# Substitutions in a minibinder designed against a Pseudomonas Sel1 repeat family protein

Target, a Pseudomonas Sel1 repeat family protein: MRVAEWLLDSPRLSDSHNAKHLAGRLLKQPAREGVVAAQSRLGQLMCRECGNARDRRIGQDLLRSAARAGDRRAQQELGLIDD

Starting binder: DDDKEIFDRAFDYLFGDQGIEEHEEEITRALIAFRTAAHEYFDVRDDDPDEARYIAGVITEIARHLIDDLGRGLSSSMRRFIVSTSDFVRREVA

Here is the predicted structure of the unmutated complex.
Amino acid sequence: MRVAEWLLDSPRLSDSHNAKHLAGRLLKQPAREGVVAAQSRLGQLMCRECGNARDRRIGQDLLRSAARAGDRRAQQELGLIDD
Amino acid sequence: DDDKEIFDRAFDYLFGDQGIEEHEEEITRALIAFRTAAHEYFDVRDDDPDEARYIAGVITEIARHLIDDLGRGLSSSMRRFIVSTSDFVRREVA
Repeated sequence: MRVAEWLLDSPRLSDSHNAKHLAGRLLKQPAREGVVAAQSRLGQLMCRECGNARDRRIGQDLLRSAARAGDRRAQQELGLIDD
Repeated sequence: DDDKEIFDRAFDYLFGDQGIEEHEEEITRALIAFRTAAHEYFDVRDDDPDEARYIAGVITEIARHLIDDLGRGLSSSMRRFIVSTSDFVRREVA
């Protein structure tokens, strides 16, 4: 979890396609285990980086799960609350 | 995996469990990310060469960050280890 967030948020690494790819890989297991922040971040990544409707749908489902658990990032990404 | 064991021994010798957390916060975060990326690389390189190439790229980018931005907080032995690991994975996926 901490490594994936660092990869995505680091000013040096955040624009790297390689870094996004590894972050997504690292987030899959915590998201599967129900870690809300991982569901939120992976969902956001899948929706923004998707090349197909299936990945977008999976990302949206992750964001919905995180939003139901109260995650503000997921709520904002789905348009349920204002910035 | 012999390469993963060699990496872990060298990393633990240079940084130690307590040594990682005694560095500045950004150095600590980058070192943890470096080790994590190396472990993922060694776990995947035999089964998924395309994935290994992406991960080798991340290792190289983290190494550059450690050396260029954070190197003043690292010993010569630590910097050599980071560079050697980066060079090794780049050569392997070339």

All structures and binding effects described here were computed rather than measured.

## 1. Binder positions 26 and 51

Glutamate 26, which hydrogen-bonded to target Trp6, was changed to arginine, and glutamate 51, which hydrogen-bonded to target His21 and formed a salt bridge with Arg25, to phenylalanine. When both were introduced into the parent (the best design so far), predicted binding was greatly weakened, and the pair was discarded. No reliable complex emerged. Phenylalanine cannot replace those polar bonds, although either substitution could have been responsible.

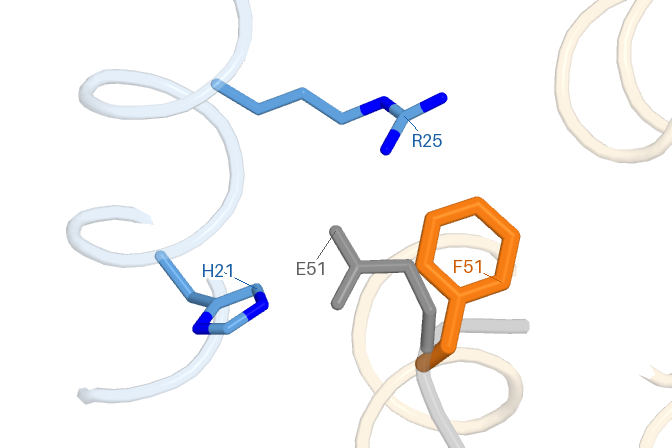
Glutamate 51 to phenylalanine, overlaid on the parent's pose near target His21 and Arg25, with old side chains gray, new ones orange and target residues blue in all close-ups. In every panel, a dashed line is a polar contact in that particular model; the discussion ignores those that don't recur across predictions.

## 2. Binder positions 37 and 58

Alanine 37, which grazed target Leu22, was changed to valine, and valine 58, which rested against target Asn18 and Leu22, to phenylalanine. The variant was predicted to bind far less avidly than the parent and was dropped. Its placement was uncertain; enlarging both side chains probably crowded the target helix.

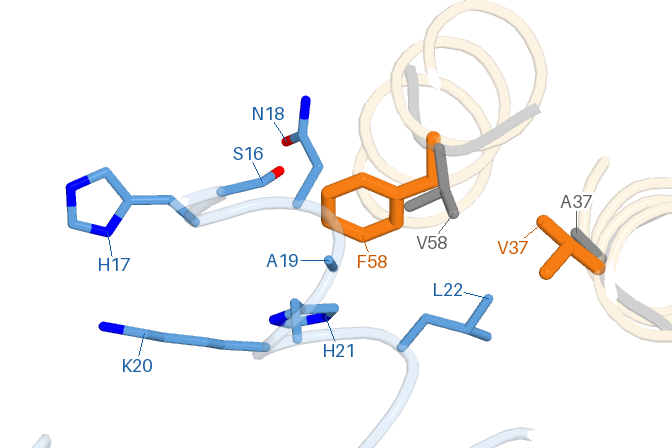
Alanine 37 to valine and valine 58 to phenylalanine, overlaid on the parent's pose near target Asn18 and Leu22.

## 3. Binder positions 40 and 62

Glutamate 40 was changed to phenylalanine and isoleucine 62 to leucine. Glu40 had contacted target Leu22 and Leu26 and paired with Arg25, while Ile62 met target Trp6. Predicted binding moved downward, and the parent was kept. The complex could not be modelled dependably. A bulky ring at 40 or altered branching at 62 may have spoiled the fit.

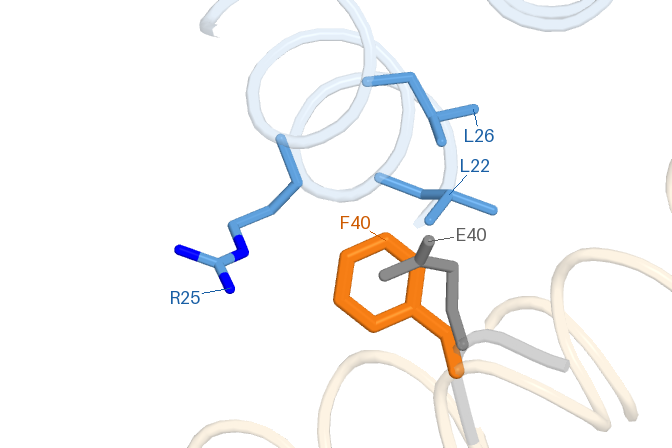
Glutamate 40 to phenylalanine, with target Leu22, Arg25 and Leu26.

## 4. Binder positions 61 and 65

Glutamate 61, hydrogen-bonded to target Ser16 and Asn18, was changed to glutamine, and histidine 65, lying against target Trp6 and Arg12, to tyrosine. The modelled hold on the target was neither tighter nor looser, and the parent stood. Gln61 bonded to Ser16 alone, Tyr65 kept the histidine's partners, and binder Asp68 lost its salt bridge with target Arg12. The lost bonds apparently mattered little.

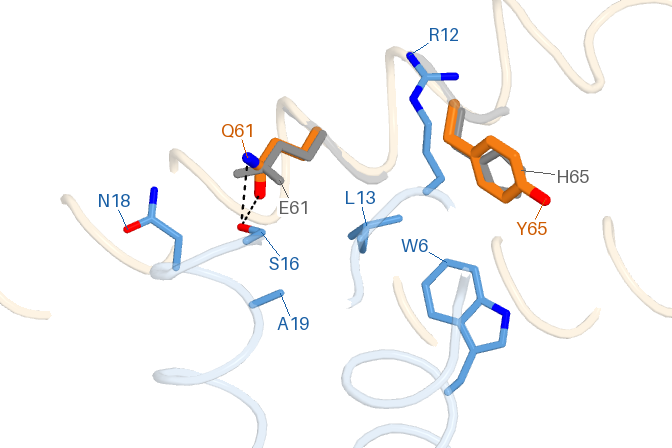
Glutamate 61 to glutamine and histidine 65 to tyrosine, with target Trp6, Arg12, Ser16 and Asn18.

## 5. Binder positions 30 and 65

Alanine 30 was changed to leucine and histidine 65 to glutamate. Both had touched target Trp6, and His65 also met Arg12. The variant was computed to be much the weaker binder and was set aside. It had no well-defined binding mode, perhaps because leucine intruded on the tryptophan's space while glutamate removed a ring beside it.

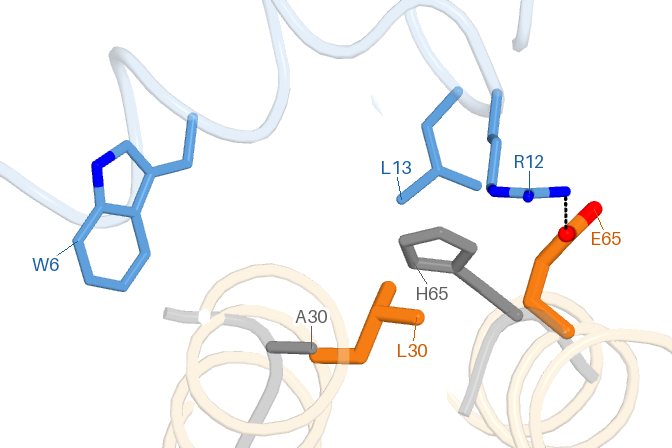
Alanine 30 to leucine and histidine 65 to glutamate, with target Trp6 and Arg12.

## 6. Binder positions 29 and 54

Arginine 29, in contact with target Trp6, was changed to asparagine, and tyrosine 54, in contact with target His21, to serine. The prediction indicated a probable gain in affinity, and this variant became the parent. Asn29 stayed against Trp6 and added a hydrogen bond to target Arg2. Ser54 bonded to target Asn18, which binder Glu61 released. Short polar side chains appeared to suit these sites, and removing a positive charge near Arg2 may have helped, but the contributions could not be separated.

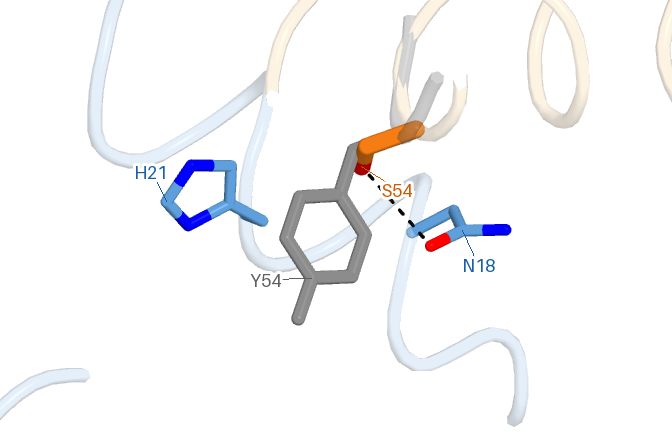
Tyrosine 54 to serine, with target Asn18 and His21.

## 7. Binder positions 55 and 65

Isoleucine 55, at the fringe of target Leu22, was changed to phenylalanine, and histidine 65, against target Trp6 and Arg12, to glutamate. Together they weakened predicted binding and were not retained. Phe55 reached target His21, Leu22 and Arg25, while Glu65 left Trp6 and lay against Arg12 and Leu13. Other contacts formed, including a hydrogen bond from binder Ser54 to His21, but binder Thr36 lost target Val3 and binder Glu40 lost target Leu22 and Leu26. The new contacts seemingly failed to repay the disturbed hydrophobic packing.

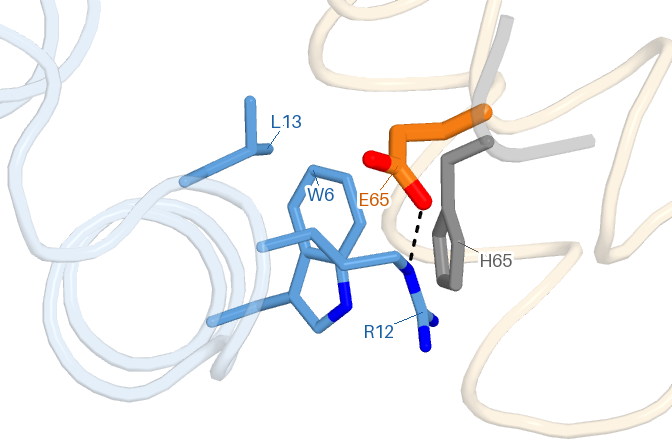
Histidine 65 to glutamate, with target Trp6, Arg12 and Leu13.

## 8. Binder positions 26 and 61

Glutamate 26, which touched and hydrogen-bonded to target Trp6, was changed to lysine, and glutamate 61, bonded to target Ser16, to methionine. The variant was expected to bind about as well as the parent, which remained in place. Lys26 made no lasting target contact, while Met61 settled against target Leu13 and Ser16. Either the hydrogen bonds were dispensable or the methionine's nonpolar contact offset their loss.

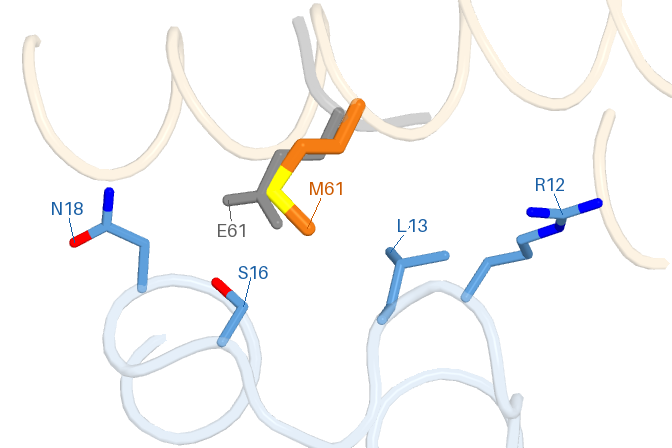
Glutamate 61 to methionine, with target Leu13 and Ser16.

## 9. Binder positions 30 and 55

Alanine 30, against target Trp6, was changed to methionine, and isoleucine 55, marginally touching target Leu22, to glutamate. Predicted binding fell steeply, and neither was kept. No trustworthy pose was obtained. As in variant 5, a larger residue at 30 may have obstructed Trp6, although a charge near Leu22 could also have been costly.

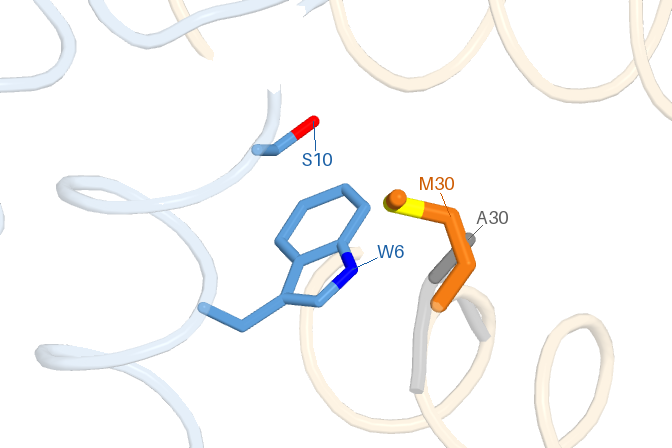
Alanine 30 to methionine, overlaid on the parent's pose near target Trp6 and Ser10.

## 10. Binder positions 32 and 40

Isoleucine 32, against target Arg2, was changed to threonine, and glutamate 40, which met target Leu22 and Leu26 and paired with Arg25, to methionine. The computed hold on the target was looser, so the parent was retained. Thr32 touched target Val3 in place of Arg2. Met40 kept its neighbours without the salt bridge, and binder Glu51 leaned against Arg25. The lost Arg2 contact, the lost charge pair or both may have contributed.

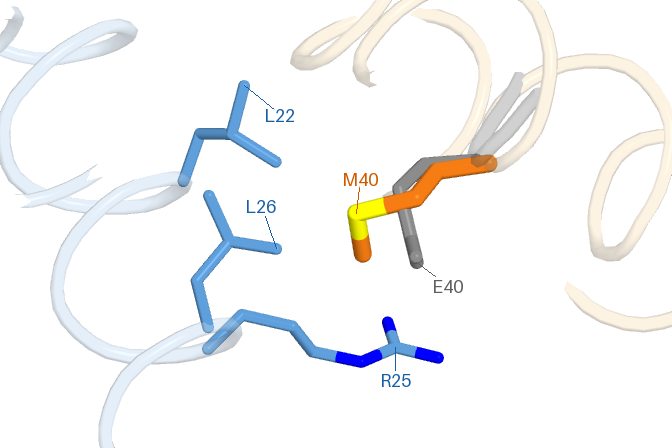
Glutamate 40 to methionine, with target Leu22, Arg25 and Leu26.

## 11. Binder positions 36 and 69

Threonine 36, against target Val3 and Leu26, was changed to phenylalanine, and aspartate 69, salt-bridged to target Arg12, to glycine. The variant was predicted to be by far the weaker binder and was discarded. Its position on the target was unresolved. The ring may have been too large for its site, while glycine removed the charge pair and could have destabilized the helix.

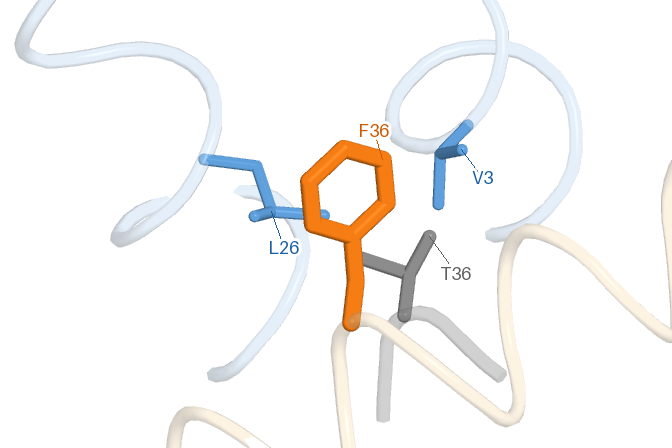
Threonine 36 to phenylalanine, with target Val3 and Leu26.

## 12. Binder positions 2 and 32

Aspartate 2, which had no stable target contact, was changed to serine, and isoleucine 32, against target Arg2, to leucine. The model pointed to a likely gain in affinity, and both were carried forward. Ser2 remained off the interface and Leu32 still met Arg2, so the contacts did not explain the gain. Leucine's greater preference for helices was one possibility.

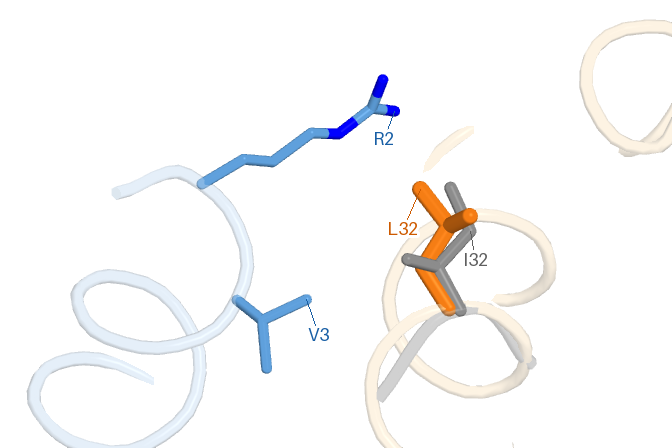
Isoleucine 32 to leucine, with target Arg2 and Val3.

## 13. Binder positions 17 and 79

Aspartate 17, in a loop, and arginine 79, in the fourth helix, were each changed to alanine. Neither had engaged the target consistently. Their replacement left predicted binding essentially unchanged, and the parent was kept. The alanines also lay off the interface, suggesting that these charges contributed little.

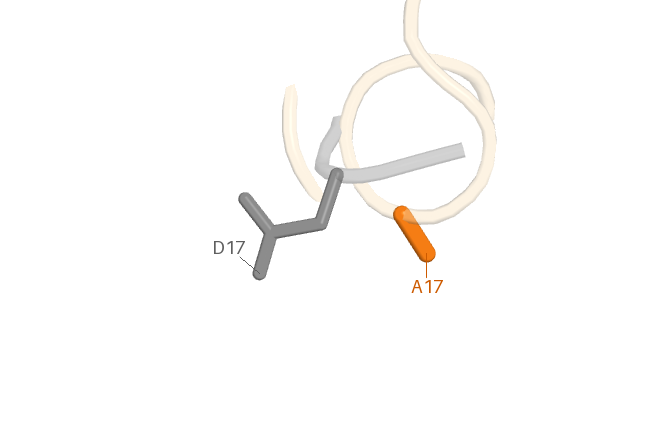
Aspartate 17 to alanine, with no target residue close enough to draw.

## 14. Binder positions 65 and 69

Histidine 65, against target Trp6 and Arg12, was changed to tyrosine, and aspartate 69, paired with that arginine, to glutamate. The variant was predicted to bind about as avidly as the parent and was not adopted. Tyr65 kept the same neighbours and Glu69 kept the salt bridge, probably because the ring and the negative charge were preserved.

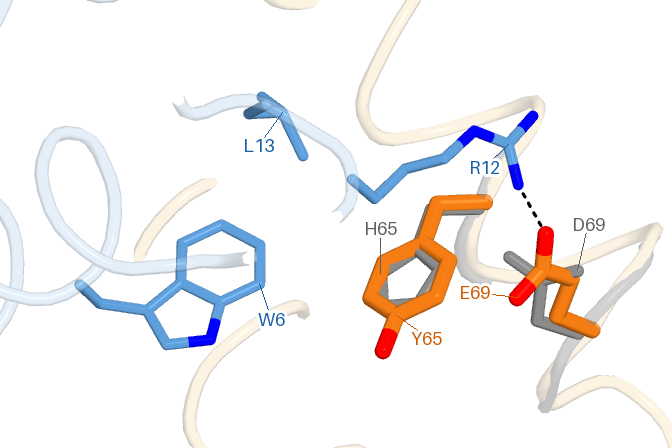
Histidine 65 to tyrosine and aspartate 69 to glutamate, with target Trp6 and Arg12.

## 15. Binder positions 32 and 69

Leucine 32, against target Arg2, was returned to isoleucine, and aspartate 69, salt-bridged to target Arg12, was changed to tyrosine. Computed binding moved sharply downward, and the parent stood. Ile32 only brushed target Arg2 and Val3, and binder Glu21 lost a salt bridge with Arg2. Tyr69 touched and hydrogen-bonded to Arg12, and binder Glu61 gained contact with target Leu13. These contacts were probably poor replacements for charge pairing with the arginines.

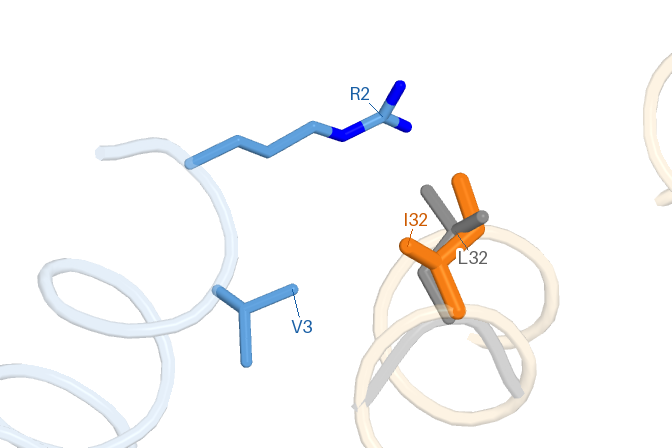
Leucine 32 to isoleucine, with target Arg2 and Val3.

## 16. Binder positions 61 and 65

Glutamate 61 to glutamine and histidine 65 to tyrosine were repeated in the current parent, where Glu61 bonded to target Ser16 and His65 met target Trp6 and Arg12. The predicted hold neither tightened nor loosened, and the pair was again left out. Both replacements preserved those contacts, although binder Glu26 no longer rested against Trp6. Bonding to Ser16 apparently required no charge.

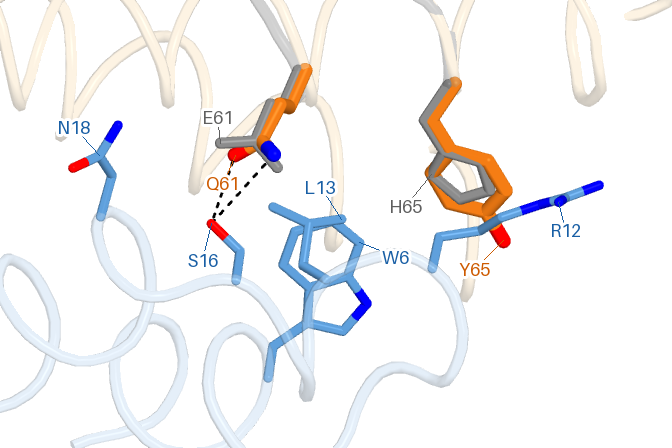
Glutamate 61 to glutamine and histidine 65 to tyrosine, with target Trp6, Arg12 and Ser16.

## 17. Binder positions 1 and 10

Aspartate 1, at the amino terminus, was changed to serine, and alanine 10, in the first helix, to threonine. Neither had maintained contact with the target. The variant was modelled as the stronger binder and became the parent. The new residues also stayed off the interface, leaving the gain unexplained by contacts; an indirect effect on the binder's fold was possible.

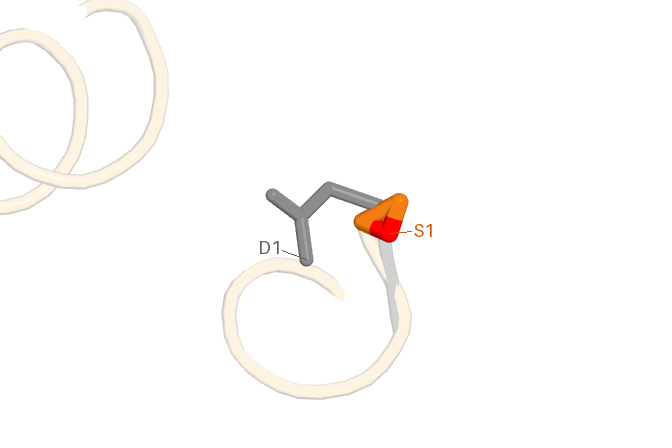
Aspartate 1 to serine, with no target residue close enough to draw.

## 18. Binder positions 61 and 69

Glutamate 61, bonded to target Ser16, was changed to tyrosine, and aspartate 69, which touched and paired with target Arg12, to glutamate. The prediction suggested a large loss in affinity, and both were discarded. Tyr61 left Ser16, bonded to the Arg12 backbone and lay against Arg12 and target Leu13. Glu69 retained the salt bridge, while binder Glu26 no longer rested against target Trp6. Since Glu69 was tolerated in variant 14, the likelier cause was the rigid ring at 61, which may have fitted this target loop less well than flexible glutamine or methionine.

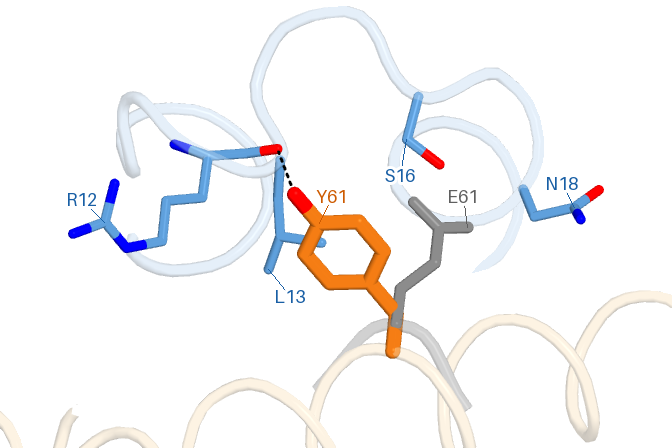
Glutamate 61 to tyrosine, with target Arg12, Leu13 and Ser16.

## 19. Binder positions 28 and 40

Threonine 28, which skimmed target Arg2, was changed to isoleucine, and glutamate 40, which met target Leu22 and Leu26 and paired with Arg25, to valine. With both introduced, predicted binding was essentially unchanged, and the parent was kept. Ile28 remained peripheral. Val40 touched Leu22 and Arg25, while binder Glu51 and Ile55 gained packing against target His21 and Leu22, respectively. The salt bridge from position 40 thus seemed dispensable, perhaps because neighbouring contacts compensated.

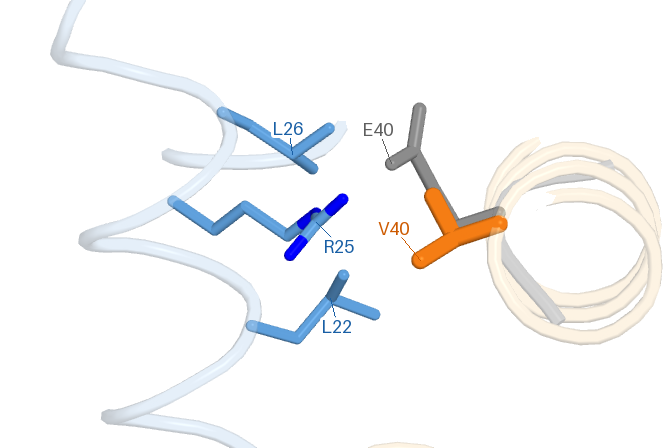
Glutamate 40 to valine, with target Leu22, Arg25 and Leu26.

## Final design and preferences of the target

Variant 17 was the best design overall, with a confidently modelled interface and predicted binding far better than the starting binder's. It carried Ser1, Ser2, Thr10, Asn29, Leu32 and Ser54.

Final binder: SSDKEIFDRTFDYLFGDQGIEEHEEEITNALLAFRTAAHEYFDVRDDDPDEARSIAGVITEIARHLIDDLGRGLSSSMRRFIVSTSDFVRREVA

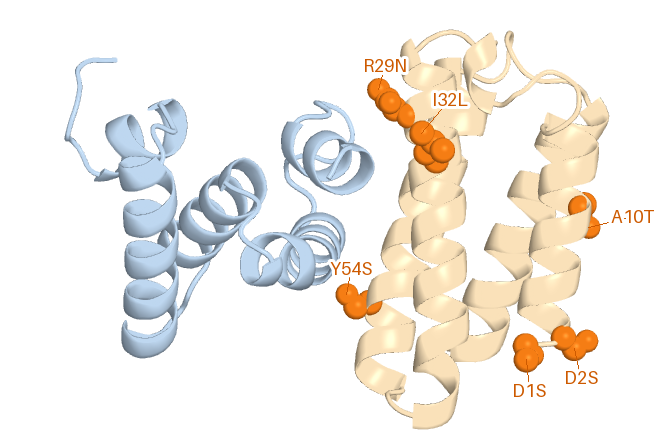
The final complex, with the target pale blue, the binder pale orange and side chains differing from the start as orange spheres.

The binder's second and third helices carried the interface, and because substitutions came in pairs, preferences at single positions remained inferences. Around target Trp6, the predictions favored small residues at binder positions 30 and 33, isoleucine at 62 and a histidine or tyrosine ring at 65. Against target Val3, Leu22 and Leu26, they favored compact side chains such as binder Thr36 and Val58, with glutamate or valine at 40.

At the polar margins, the predictions favored binder Asn29 and Leu32 beside target Arg2, Ser54 facing target Asn18, Glu51 facing target His21 and Arg25, and an acidic residue at 69 for target Arg12. Binder position 61 accepted glutamate, glutamine or methionine, and the hydrogen bond from Glu26 appeared replaceable.

The changes to avoid, judged by predicted binding, were enlarging binder Ala30, placing glutamate at 65, removing the negative charge at 69, and introducing aromatic rings at 36, 40, 51, 55, 58 or 61.